# Side-chain swaps in a minibinder against bacterial alpha-amylase

One aspartate stood out at this site on bacterial alpha-amylase. From a loop of the target, it formed hydrogen bonds with five consecutive residues of a 64-residue minibinder. All complexes described here were computer models, and all binding outcomes were predicted from them rather than measured.

Target, possibly a single domain of the enzyme: MQNPTLLQFFHWYYPDGSKLWPEVADRAAWLSEIGITMAWLPPCYKGDSGGYSVGYDSYDLFDLGEFDQKGSVATKYGDKQQLLAATEALRSHNVGVLLDVVLNHKMGADEKEAISVNRVNPDNRDEIYDEVVGCEAWTKFTFPARAGEFSKFVWDHKCFSGVDHIENPDENGVFKIINDYTARRLERPG

Starting binder: DDDDENDVTVVVKNDDANVVATVHLDPEKGLRLDVEPLDNPVVKASKYGRFRFFHVLVPLDPLS

Structure prediction before any mutation:
């Protein structure tokens, strides 16, 4: 068995223009020849910055560069067909594929919601202030251009633990979302 | 439901919570990713990117 050898196949300043997925496909045989066993690809789904997104400003995990969202059909790295060709080229040359998945963060919500929050001390995230603040925040993700394709799930404030901006009052900071956790538990079976 | 050899369920724990993600490789739909909301949400909705994001590398072929 060959020694595991991982290559990060991108960098923060990789250029826009749908070039990365084709480059991966073109170089898959060479990666295998020089002993690379796993290729780390950047986030492959639509970010808040659309075609300029490095991928960590996650917007829509079901948009692999095929829906016109956030100003672009393709991601910075290419469209869905280019991605699939890249992953197939790697697999056909026995280079494993690692996808980069952001699990705790979404940006670019489509709509505001009225919510309640507690302010959090930004210098000590364990210090949560007791005052309940009624406000608006960008917490609703409806993905209107994808229009329910692949998933009809809509994210709202109940899916999130916190926000970094509220409106009415207009304020930046760290805010813990107050949600109806007990009511949600009573609505689930068992 | 056992036929999807490219389904990967990832359970990620941090200091405060569990997050579950599933990566699908579907011949007709292509690559897609599901992240399930949990009863104790750990996901941040950011306007300005002020939260540290947490990410994992998920293999497409977990059987190799």
């Amino acid at each position: 068995m060959q020694n595991p050898t991982l290559l990060q196949f991108f960098h923060w300043y990789y250029p826009d223009g749908s070039k990365l997925w084709p480059e991966v496909a073109d170089r898959a045989a060479w990666l295998s020849e020089i002993g690379i066993t796993m290729a780390w690809l950047p986030p492959c789904y639509k970010g808040d910055s659309g075609g300029y997104s490095v991928g960590y400003d996650s917007y829509d995990l079901f948009d692999l560069g095929e829906f016109d969202q956030k100003g672009s059909v393709a991601t910075k790295y290419g469209d869905k067909q280019q991605l699939l060709a890249a992953t197939e080229a790697l697999r056909s040359h026995n280079v494993g594929v690692l996808l980069d998945v952001v699990l705790n963060h979404k940006m670019g919500a489509d709509e505001k919601e009225a919510i309640s929050v507690n302010r959090v001390n930004p210098d000590n995230r364990d210090e949560i202030y007791d005052e309940v603040v009624g406000c608006e925040a960008w917490t609703k993700f409806t993905f209107p251009a994808r229009a329910g394709e692949f998933s009809k799930f809509v994210w709202d404030h109940k899916c999130f633990s916190g926000v970094d901006h509220i409106e009415n009052p207009d304020e930046n900071g760290v805010f813990k979302i107050i949600n109806d956790y007990t009511a949600r538990r009573l609505e689930r079976p068992g | 439901d056992d036929d999807d050899e490219n389904d990967v369920t990832v359970v990620v724990k941090n200091d405060d919570a569990n997050v579950v993600a599933t990566v699908h490789l579907d011949p007709e739909k292509g690559l897609r990713l599901d992240v399930e909301p949990l009863d104790n949400p750990v996901v941040k909705a950011s306007k300005y990117g002020r939260f540290r994001f947490f990410h994992v590398l998920v293999p497409l072929d977990p059987l190799s």

That aspartate, Asp164, held the binder from Ser46 to Arg50. The binder's fourth and fifth strands paired with the target's backbone, while its third lay across mostly hydrophobic side chains. Each design below was made from the best so far, the incumbent, and compared with it.

## 1. L25N

The binder's Leu25, on strand 2, only grazed the target's Arg91. Our model suggested that L25N greatly enhanced recognition of the target, and this design became the incumbent.

Asn25 also just brushed Arg91. Among several shifts elsewhere, binder Ala17 and Val23 reached target Leu103 and Leu99. The binder may have settled differently, since the local contacts did not explain the gain.

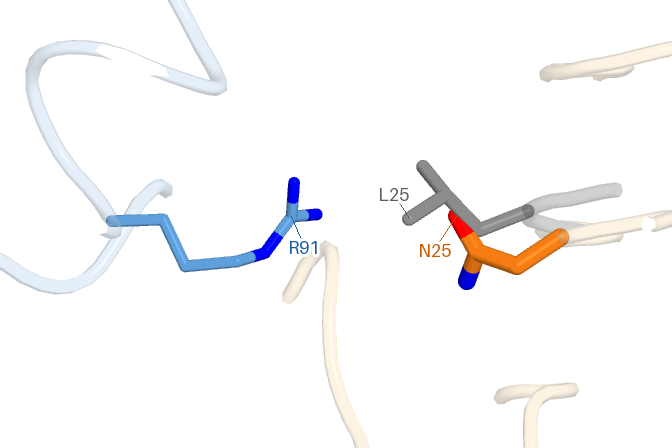
L25N beside target Arg91, with the old side chain gray, the new one orange and the target's residues blue. These views use one predicted model apiece and draw its polar contacts as dashes; the text goes by what most predictions agree on, which may be fewer bonds.

## 2. L57W and D61Y

Binder Leu57, on strand 5, lay against target Trp40, Leu98 and Asp100, and the binder's loop residue Asp61 formed a salt bridge with target Arg91. L57W with D61Y was likely a setback, so the incumbent stayed.

Trp57 kept the same partners. Tyr61 traded the salt bridge for packing on target Arg91, Gly96 and Val97 and a hydrogen bond to the Val95 backbone. Either the lost charge pair or the added bulk could have been responsible.

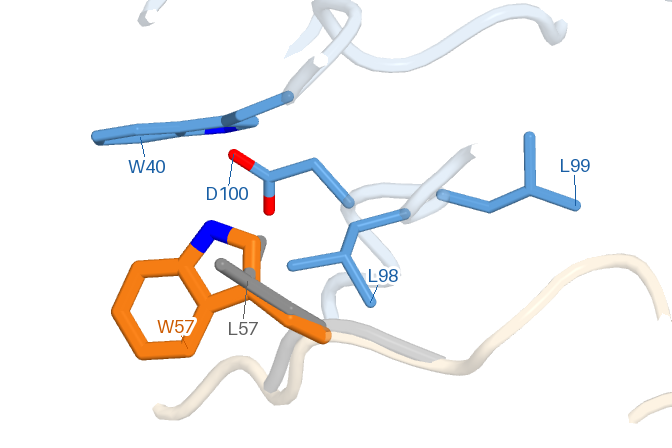
L57W with target Trp40, Leu98, Leu99 and Asp100.

## 3. V58Y

Binder Val58, on strand 5, paired backbones with target Leu99 and touched Val101. The short version for V58Y: likely much worse binding.

Tyr58 preserved the backbone bond but lost the Val101 contact. Its large ring probably fitted poorly where a compact, branched side chain had sat.

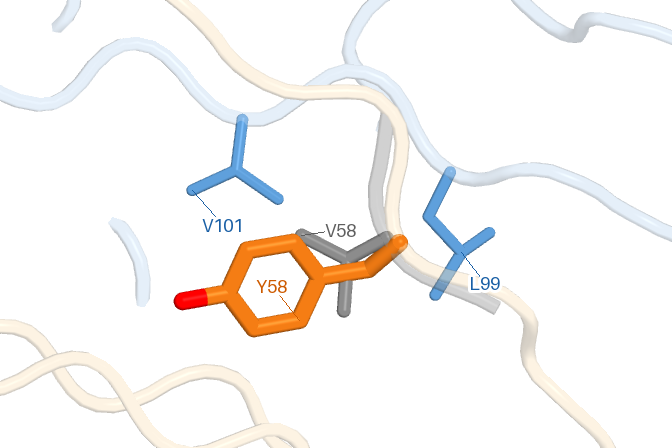
V58Y with target Leu99 and Val101.

## 4. V35F and L38Q

Binder Val35, on strand 3, touched target Leu61 and Leu103, while binder Leu38, in a loop, skimmed target Arg185 and Arg188. With V35F and L38Q, predicted binding weakened.

Phe35 added target Trp155, and Gln38 had no lasting partner. Binder Val12 and Ala17 both lost target Leu103, so the ring may have displaced its neighbours, although neither swap was tested alone.

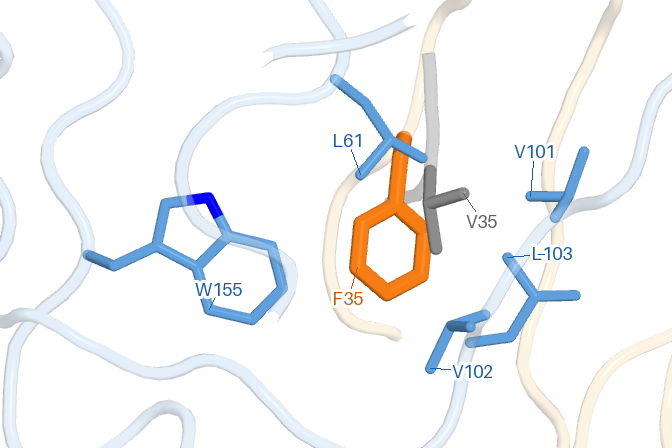
V35F with target Leu61, Leu103 and Trp155.

## 5. P41W

The binder's loop residue Pro41 rested on target Cys159 and Phe160. For the P41W variant, the interface was predicted to bind worse.

Trp41 kept Cys159 but exchanged Phe160 for target Trp155, and binder Pro37 lost its own contact with Cys159. The small, rigid proline probably seated this loop better.

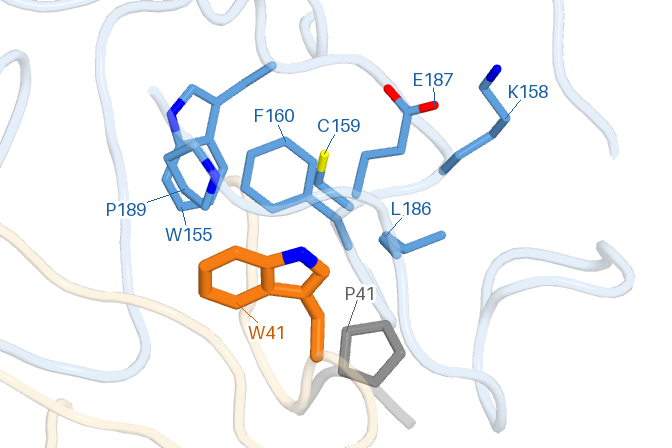
P41W with target Trp155, Cys159 and Phe160.

## 6. A45F

Binder Ala45, on strand 4, touched target Thr139 and Phe160 and paired backbones with Gly162. The A45F variant showed far poorer predicted binding.

Phe45 lost Thr139 but reached target Lys106, Met107, Trp138, Phe141 and Val163. Extra neighbours can signal crowding, and this ring was probably too large for a space suited to a methyl group.

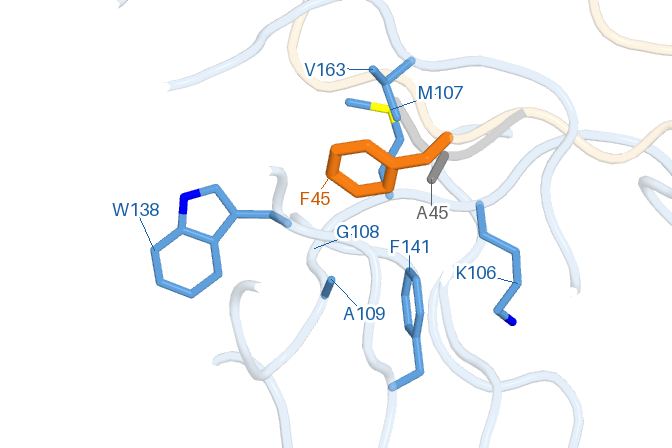
A45F with target Lys106, Met107, Trp138, Phe141 and Val163.

## 7. L31Y and L60F

Binder Leu31, on strand 3, touched target Leu64 and Leu84, with a backbone hydrogen bond to Lys80. Binder Leu60, in a loop, met target Thr87 and Val97. Our model suggested that L31Y with L60F severely hindered recognition.

Tyr31 exchanged Leu84 and Lys80 for target Cys44 and Leu99. Phe60 also reached Leu99, and binder Asp61 lost its salt bridge. Two rings converging on one leucine may have overfilled the space.

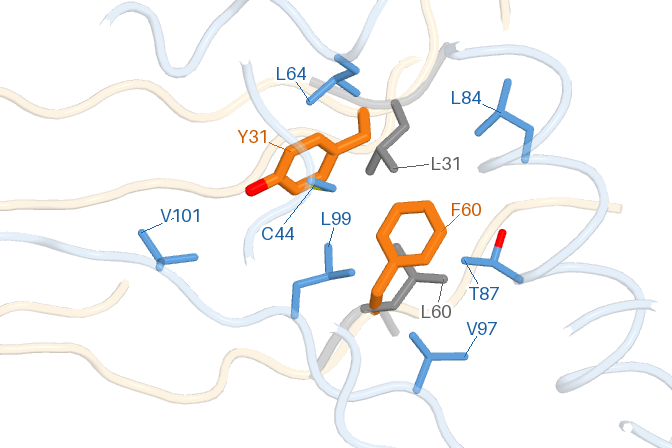
L31Y and L60F with target Cys44, Leu64, Leu84, Thr87, Val97 and Leu99.

## 8. V42L

The binder's loop residue Val42 made a backbone hydrogen bond to target Ser161. V42L was likely a major setback.

Leu42 lost that bond and scarcely reached target Asn104 and Ser161. Binder strand 2 also lost its packing on target Leu103 and Leu99. Valine branches next to the backbone, which may have held the loop in a useful extended shape.

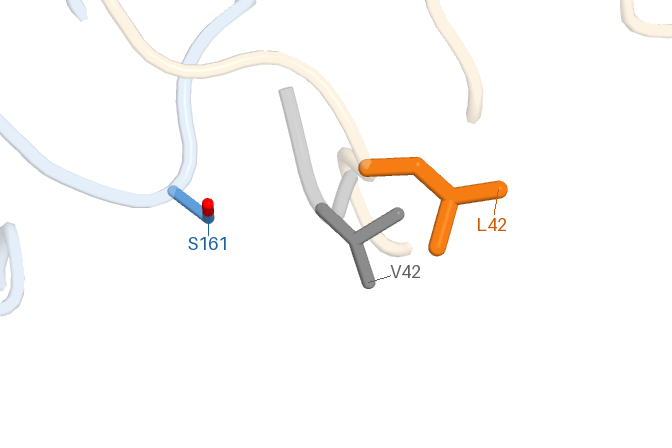
V42L with target Ser161.

## 9. N40P and V58I

Binder Asn40, in a loop, had no consistent partner, and binder Val58 still met target Leu99 and Val101. The short version for N40P with V58I: likely better binding. Both swaps joined L25N in the incumbent.

Pro40 lay against target Tyr181, while Ile58 kept valine's contacts. Proline may have steadied the loop, and isoleucine retained the branched shape that tyrosine lacked, but their contributions could not be separated.

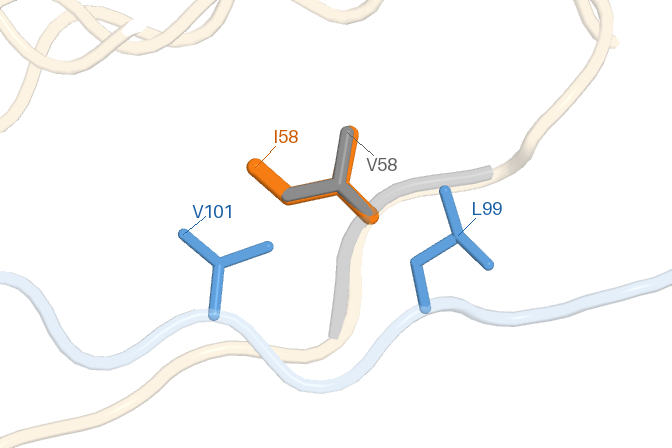
V58I with target Leu99 and Val101.

## 10. D39P

The binder's loop residue Asp39 now leaned on target Tyr181. With D39P, predicted binding held steady, and the swap was not kept.

Pro39 touched the same tyrosine, suggesting that this contact did not require a negative charge.

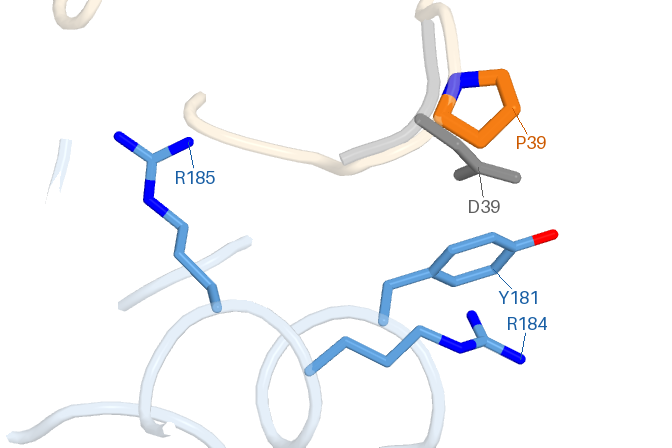
D39P with target Tyr181, Arg184 and Arg185.

## 11. K44L, A45D and L60F

Binder Lys44, on strand 4, paired backbones with target Asn104 and Lys106, hydrogen-bonded to Ser161 and touched Gly162. Binder Ala45 sat against target Thr139 and Phe160, and binder Leu60 against target Thr87 and Val97. For the K44L, A45D and L60F variant, the interface was predicted to bind far worse.

The binder could not be placed reliably, leaving no contacts to interpret. Burying a charge in alanine's small space was one plausible cause, though either other swap could have contributed.

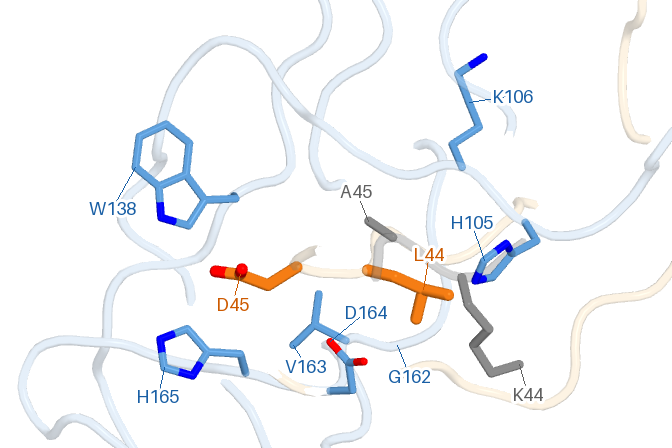
K44L and A45D laid onto the earlier design's pose, with target His105, Lys106, Trp138, Gly162 and Asp164.

## 12. L31E, F51Q and R52A

Binder Leu31 sat against target Leu64 and Leu84. In a binder loop, Phe51 covered target His105 and Gly162 through Asp164, and binder Arg52 bonded through its backbone to target Asn104. The variant with L31E, F51Q and R52A showed poorer predicted binding.

Glu31 lost Leu64 but gained a hydrogen bond to target Thr87 and a salt bridge with Arg91. Gln51 made only glancing contacts, while Ala52 kept the backbone bond. The new polar contacts apparently failed to repay the lost packing.

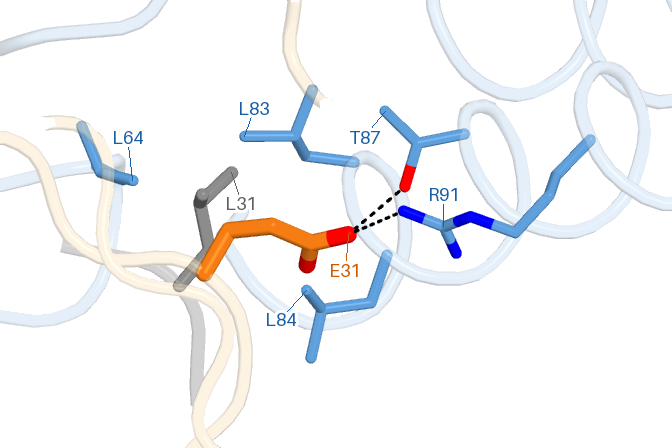
L31E with target Leu64, Leu84, Thr87 and Arg91.

## 13. K44T

Binder Lys44 lay along target Asn104 and Lys106 and also engaged Ser161 and Gly162. Our model suggested that K44T did not appreciably affect recognition, so lysine stayed.

Thr44 preserved the backbone pairing and replaced the Ser161 hydrogen bond with one to the Asn104 backbone. Main-chain pairing probably mattered more here than lysine's charge.

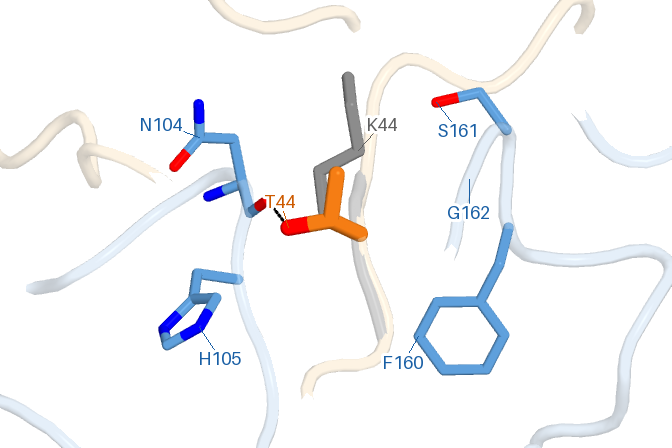
K44T with target Asn104, Ser161 and Gly162.

## 14. K44V, Y48D and D61E

Binder Lys44 held those same partners. The binder's loop residue Tyr48 touched target His165 and Asn172 and bonded through its backbone to Asp164, while binder Asp61 paired with target Arg91. Together, K44V, Y48D and D61E were likely a setback.

Val44 maintained the backbone pairing, and Glu61 touched Arg91 without a salt bridge. Asp48 gave up the ring's packing and put a negative charge beside Asp164. Repulsion there was a reasonable suspect, but was not isolated.

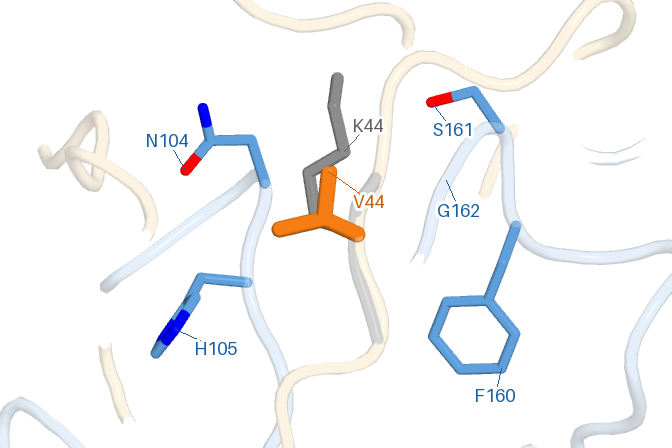
K44V with target Asn104, His105, Ser161 and Gly162.

## 15. P40R

The binder's loop residue Pro40 rested on target Tyr181. The short version for P40R: likely no change in binding. Proline was retained.

Arg40 also lay against Tyr181, perhaps using its long hydrocarbon stem. Proline's rigidity therefore seemed dispensable here.

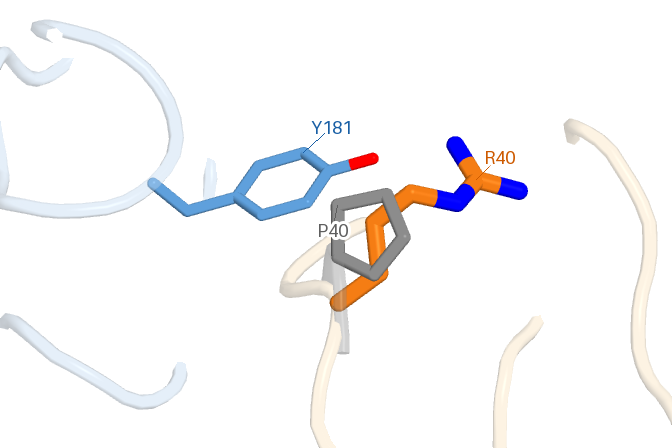
P40R with target Tyr181.

## 16. R32Y

Binder Arg32, on strand 3, touched target Phe150. With R32Y, predicted binding improved, and the swap entered the incumbent.

Tyr32 contacted both Phe62 and Phe150 of the target. An aromatic ring probably suited these two phenylalanines better than a flexible, charged chain.

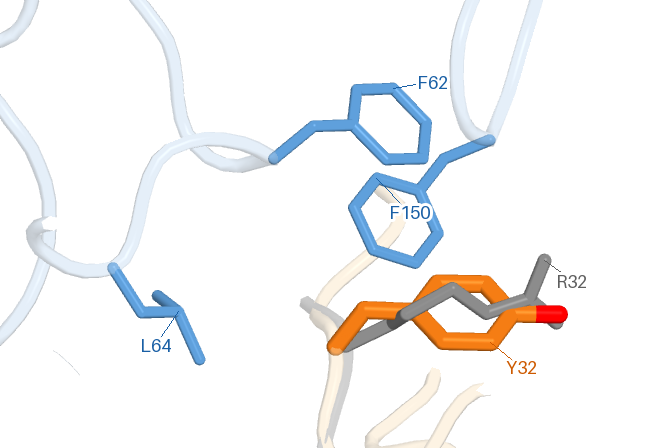
R32Y with target Phe62, Leu64 and Phe150.

## 17. E36R, V43Q and F53P

Binder Glu36, on strand 3, had no stable partner. In the binder's loops, Val43 touched target Asn104, His105, Trp155 and Phe160 and paired backbones with Ser161, while binder Phe53 met target Tyr56 and His105. For the E36R, V43Q and F53P variant, the interface was predicted to bind better, and all three swaps were kept.

Arg36 hydrogen-bonded to target Ser151 and lay on Phe153. Gln43 lost His105 but added a hydrogen bond to the backbone of target Cys159, and Pro53 kept phenylalanine's partners. The new hydrogen bonds may have helped, although no single swap could be credited.

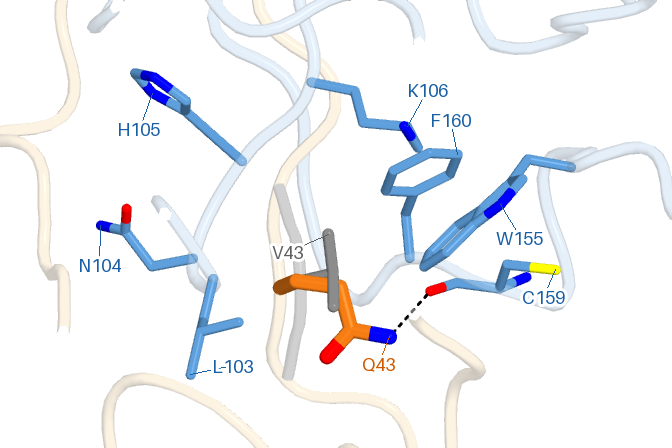
V43Q with target Asn104, Trp155, Cys159 and Phe160.

## What the target wants from a binder

The best design overall carried L25N, R32Y, E36R, N40P, V43Q, F53P and V58I. It had a confidently modelled interface and was predicted to bind far better than the start.

Final binder: DDDDENDVTVVVKNDDANVVATVHNDPEKGLYLDVRPLDPPVQKASKYGRFRPFHVLIPLDPLS

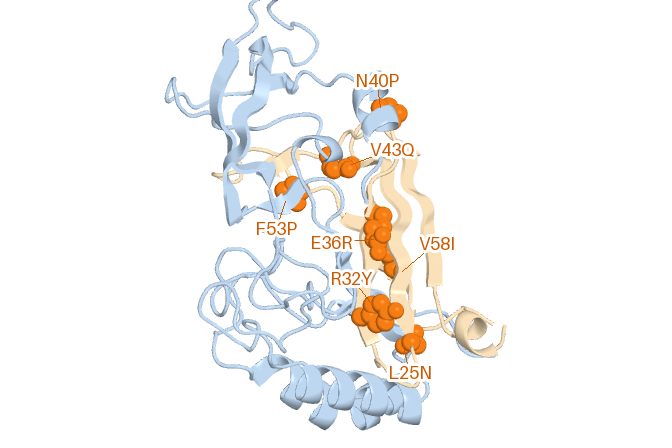
The whole final complex, with the target pale blue, the binder pale orange and side chains that differ from the start as orange spheres.

The predictions favored a binder built on backbone hydrogen bonds. Binder positions 43 to 46 paired with the target's loops around Asn104 and Gly162, positions 47 to 50 gripped target Asp164, and positions 54 to 60 ran along target Val97 to Leu103.

Within that frame, they favored compact binder side chains: valine at 42, alanine at 45, proline at 41 and valine or isoleucine at 58. Tyrosine suited position 32, and asparagine suited 25 for unclear reasons. Combined swaps gave less direct support to aliphatic residues at 31, 35, 57 and 60, aromatics at 48 and 51, hydrogen-bond donors at 36 and 43, and aspartate at 61. Positions 39, 40 and 44 each tolerated an alternative.

The predictions argued against large rings at binder positions 41, 45 and 58, against leucine at 42 and, more tentatively, against acidic residues at 31, 45 and 48.